Fitting a nanobody to the helices of a DNA repair enzyme

How does a binder grip a surface that is mostly polar? The site here, on a DNA alkylation repair enzyme from Brevibacillus centrosporus, is largely helical and rich in glutamate and aspartate, with some basic, neutral polar and hydrophobic residues mixed in. Polar groups are comfortable in water, so a binder that covers them has to offer something in return.

Target sequence: MTVDEVMQKLEEMGTEQTKKTFLRHGAKEPFFGVRVGDMKKLVKEVKRDQELAREWIHSEEEMIAACGWNTYSNYLSITPDEKLDLDEIKSLLQLIQNTIHSERNRVRYTMNQFVIAVGAYVSAMHHEAVDVAARIGAVRVDMGQTACKVPLATEYIKKIEERGKIGHKKKTCIC

Starting nanobody: QVQLQESGGGLVQPGGSLRLSCAASGTTRPLPLLGWYRQAPGKERELVASIAVKGTPVYAESVEGRFTISRDNVKNTLYLQMNSLKPEDTAMYYCRDFIRDSWGQGTQVTVSS

Residues are numbered sequentially along each chain, without an antibody numbering scheme. All the structures and binding effects here come from computation, and none has been measured. Each mutant is built on, and compared with, the best design so far, called the working design.

1. What does I99F do in the nanobody's CDR3? Result: it comes out far behind in the prediction. The isoleucine rests against target R54, and with phenylalanine there is no reliable model of the complex. The ring may be too bulky for this spot, so I99 stays.

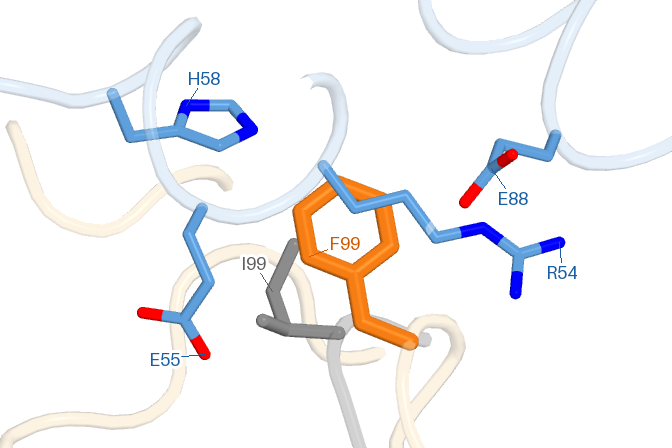
The I99F swap near target R54, E55, H58 and E88, with the old side chain in gray, the new one in orange and target residues in blue. Throughout, dashed lines are the polar contacts of just the one model drawn; a bond that most other predictions lack is treated as absent in the text.

2. How does P32L+T56V, in CDR1 and CDR2, fare? Result: predicted affinity rises. Proline 32 touches target H58, while leucine also reaches E55. At binder position 56, valine gives up threonine's hydrogen bond to target N98 and lies against both N98 and L95, a natural hydrophobic partner. Added nonpolar contact plausibly helps, though the credit cannot be divided between the swaps. Both enter the working design.

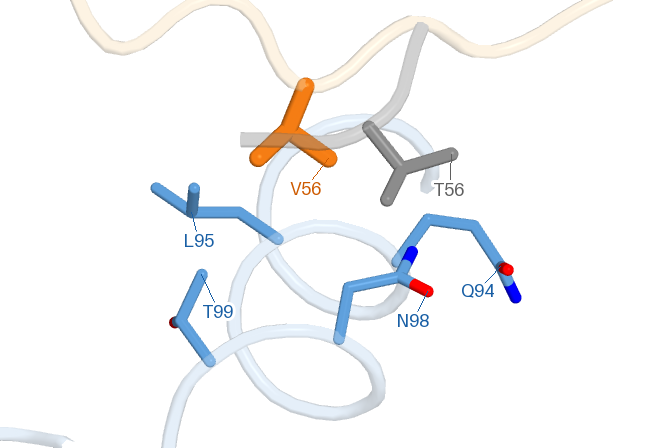
T56V beside target Q94, L95, N98 and T99, with the old binder laid onto the new pose.

3. What about S50N in CDR2? Result: predicted binding is much weaker. The serine donates or accepts a hydrogen bond with target S91, and the mutant has no dependable pose. Asparagine can form hydrogen bonds too, but probably needs more room. Serine is kept.

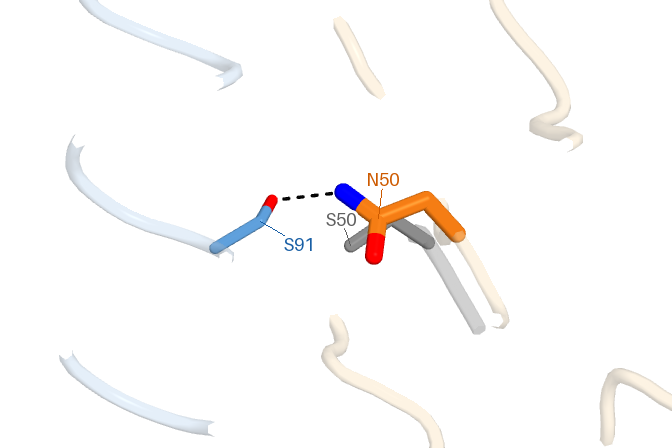
The S50N swap next to target S91.

4. What happens with L32N in CDR1? Result: the swap is predicted to be harmless, with no clear gain. Asparagine still touches target H58 but loses E55. Elsewhere, binder L33 picks up target E88, and binder V58 picks up K90 and S91, which may compensate. Position 32 apparently need not be hydrophobic, but the working design retains leucine.

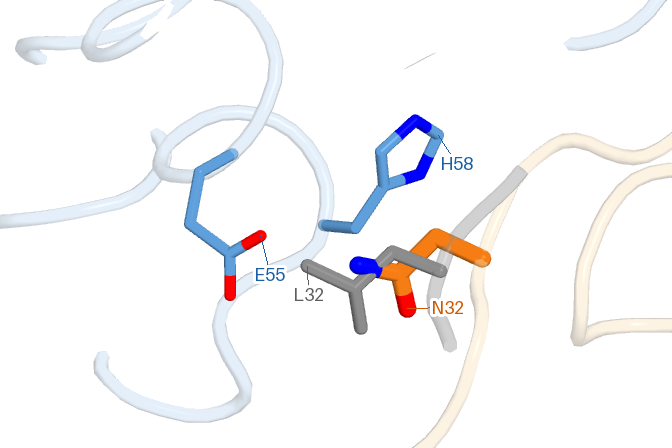
L32N alongside target E55 and H58.

5. What is the effect of R100V in CDR3? Result: it scores about level with the working design. The arginine forms salt bridges with target E51 and E55 in the starting model, but by now it only grazes them and D4. Valine just brushes E51. There seems to be little interaction to lose, and the swap is not adopted.

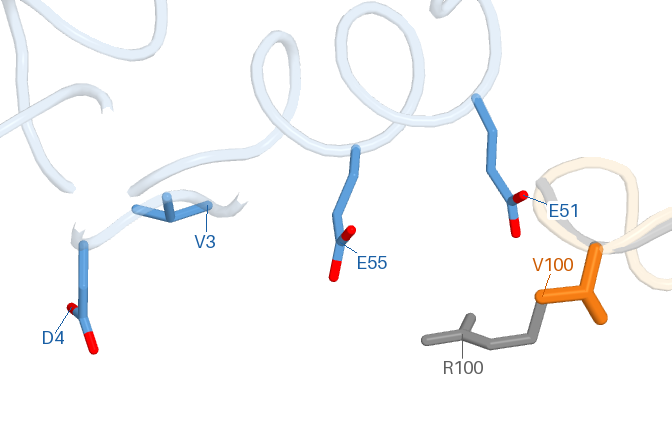
R100V with target V3, D4, E51 and E55.

6. Where does F98S, also in CDR3, leave the design? Result: predicted affinity falls sharply. The phenylalanine lies against target D87 and E88, and its backbone forms a hydrogen bond to target R54. With serine, the complex cannot be modelled with confidence. Serine has the same backbone groups, so the likely loss is the ring, which covers the acidic side chains and may hold the loop in place. F98 remains.

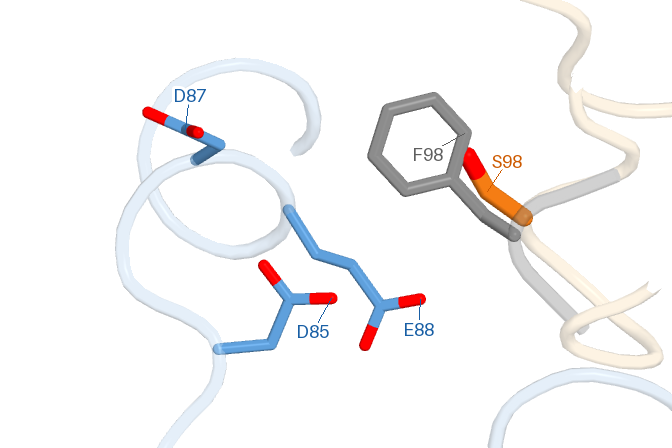
F98S near target D85, D87 and E88.

7. How does R29F in CDR1 compare? Result: it is predicted to be very harmful. In the working design the arginine makes a salt bridge with target E11, whereas phenylalanine only skims D4. An uncharged ring seems a poor substitute for a positive charge among these acids, and arginine stays.

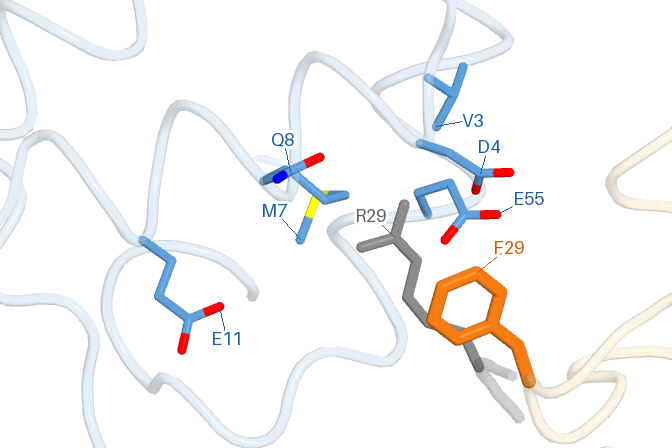
R29F among target V3, D4, M7, Q8, E11 and E55.

8. What comes of L33T+V58Q, in CDR1 and CDR2? Result: the mutant scores far below the working design. Binder L33 sits against target S91 and binder V58 against Q94, and after the swaps no trustworthy pose emerges. Both trade a hydrocarbon side chain for a polar one, which may loosen the fit along this helix. Either or both could be responsible, and neither is carried forward.

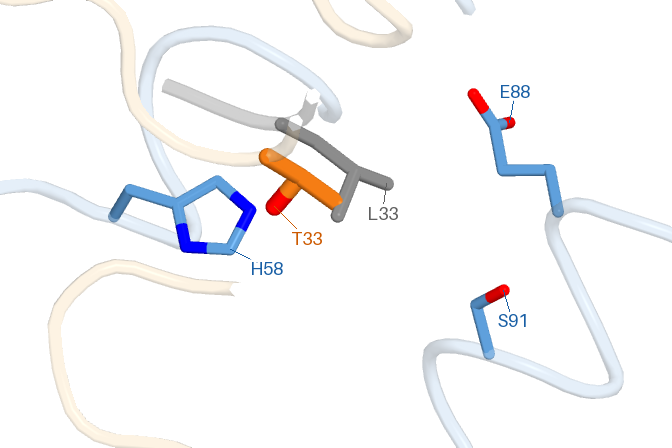
The L33T swap with target H58, E88 and S91.

9. And F98L in CDR3? Result: predicted binding is far weaker. The model no longer settles on a convincing complex, leaving phenylalanine's contacts with target D87, E88 and R54 in doubt. Taken with F98S, this suggests that hydrophobicity alone is insufficient and that the ring's size or flat shape matters. Phenylalanine is retained.

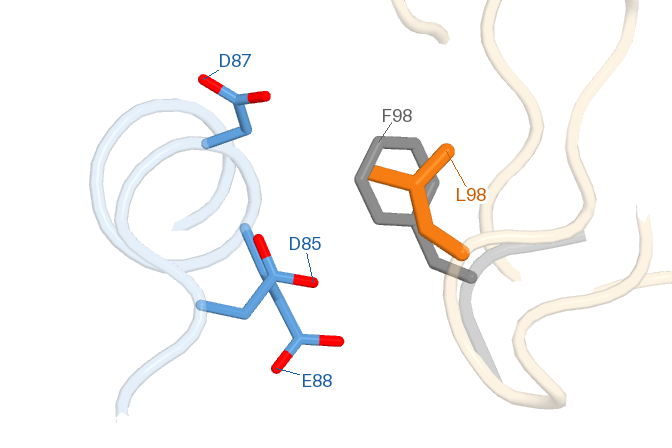
F98L near target D85, D87 and E88.

10. What does S50D do in CDR2? Result: it lands well behind in the prediction. The nanobody cannot be placed reliably once aspartate replaces the serine bonded to target S91. A negative charge near an acidic surface may hurt, but neutral asparagine fares badly too, so size is the simpler explanation. S50 stays.

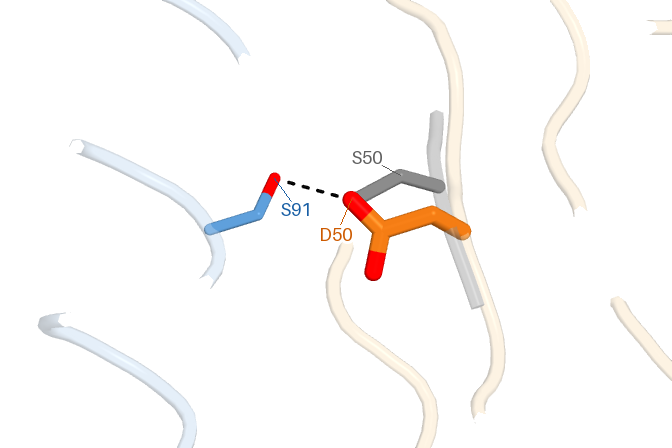
The S50D swap next to target S91.

11. How does L32I in CDR1 turn out? Result: predicted affinity drops steeply. Leucine lies against target E55 and H58, yet its isomer yields no credible pose. The contacts do not explain this. One possibility is that isoleucine, which branches right next to the backbone, disturbs the loop in a way that leucine and asparagine do not. Leucine is kept.

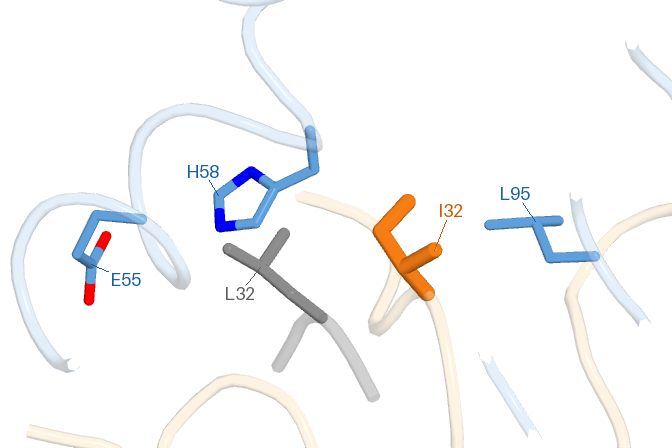
L32I with target E55, H58 and L95.

12. What follows from I99T in CDR3? Result: the mutant comes out ahead in the prediction. Threonine touches target R54 and E55, just as isoleucine does in the working design, and binder A52 gains contact with target L95. A smaller, more polar side chain may suit these charged neighbours and let the nanobody settle differently. I99T joins the working design.

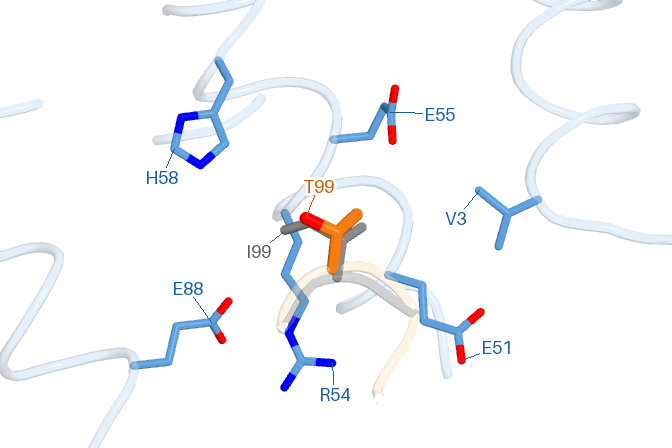
I99T surrounded by target V3, E51, R54, E55, H58 and E88.

13. What about T99H at the same position? Result: it scores below the working design. Histidine keeps the contacts with target R54 and E55 and even adds a hydrogen bond to E55, so the contacts alone do not account for the decline. Together with I99F, it suggests that rings fit poorly here. Threonine stays.

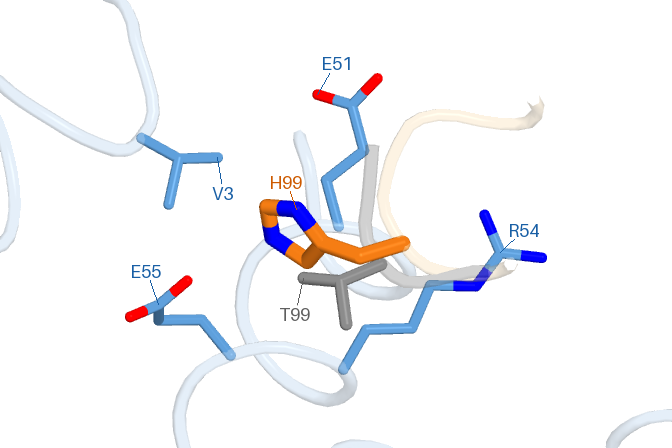
T99H beside target V3, E51, R54 and E55.

14. How does S50E in CDR2 fare? Result: this swap is predicted to be severely harmful. As with asparagine and aspartate, no dependable complex is found. Every replacement tried is larger than serine, which points to tight space opposite target S91, and glutamate's charge may add to the problem. Serine is retained.

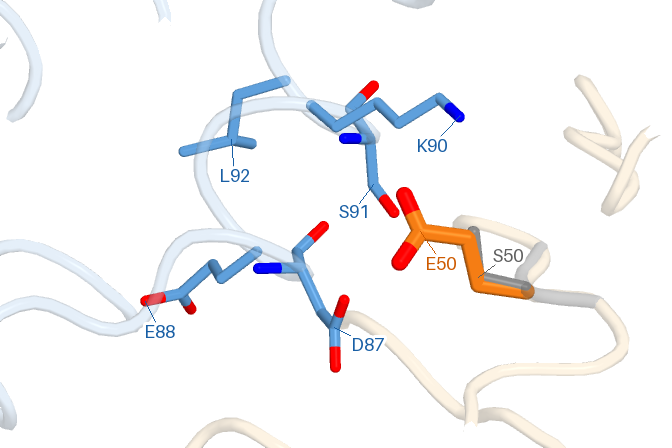
S50E near target D87, E88, K90, S91 and L92, with the mutant laid onto the earlier design's pose.

15. What happens with V58F in CDR2? Result: predicted binding is stronger. Valine touches target S91 and Q94, and phenylalanine extends that contact to K90. Lysine and glutamine carry methylene groups below their polar tips, which plausibly give the ring a surface to lie on. The swap is kept.

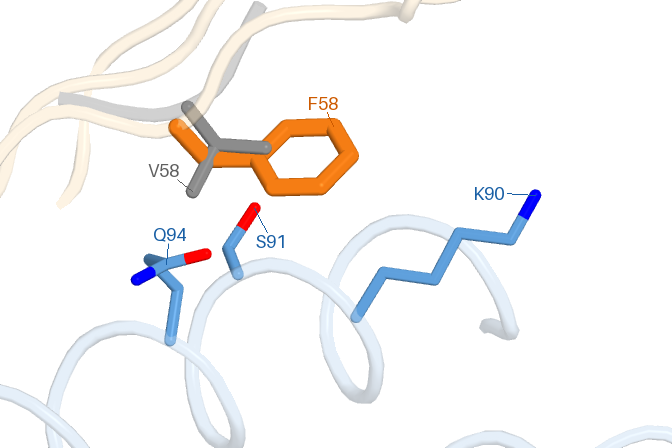
V58F against target K90, S91 and Q94.

The best design overall is P32L+T56V+V58F+I99T. Its predicted binding is much stronger than that of the starting nanobody, and its interface is modelled with confidence.

Final nanobody: QVQLQESGGGLVQPGGSLRLSCAASGTTRPLLLLGWYRQAPGKERELVASIAVKGVPFYAESVEGRFTISRDNVKNTLYLQMNSLKPEDTAMYYCRDFTRDSWGQGTQVTVSS

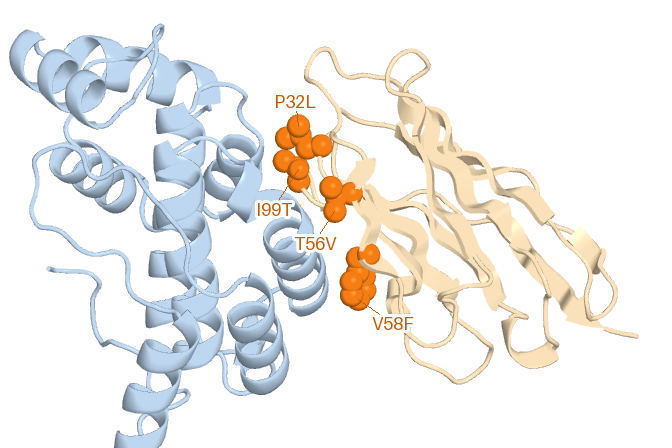
The final complex, with the target in pale blue, the nanobody in pale orange and the side chains that differ from the start as orange spheres.

So what does this target want? The predictions favor nonpolar cover along the helix running from target D87 to N98. That means aromatic rings at binder position 98, over D87 and E88, and at binder position 58, over K90, S91 and Q94. Binder V56 against target L95 and binder L33 against S91 fit this pattern, though neither was tested alone.

The predictions also favor a small serine at binder position 50 for the hydrogen bond to target S91, and a compact threonine at binder position 99 beside E55. Binder position 29 does better with arginine, whose salt-bridge partner is target E55 in the final model and E11 in an earlier one. Binder position 32 accepts leucine or asparagine, and the charge at 100 looks dispensable.

Other contacts in the final model go untested. Framework Y37 and L47 meet target D87, the tyrosine through a hydrogen bond. Binder R96 and K54 form salt bridges with target D85 and E103 respectively, though each also sits near a target arginine.

On the binder, the predictions argue against enlarging residue 50, putting a ring at 99 or isoleucine at 32, removing the ring at 98, trading arginine 29 for phenylalanine, and making 33 and 58 polar together.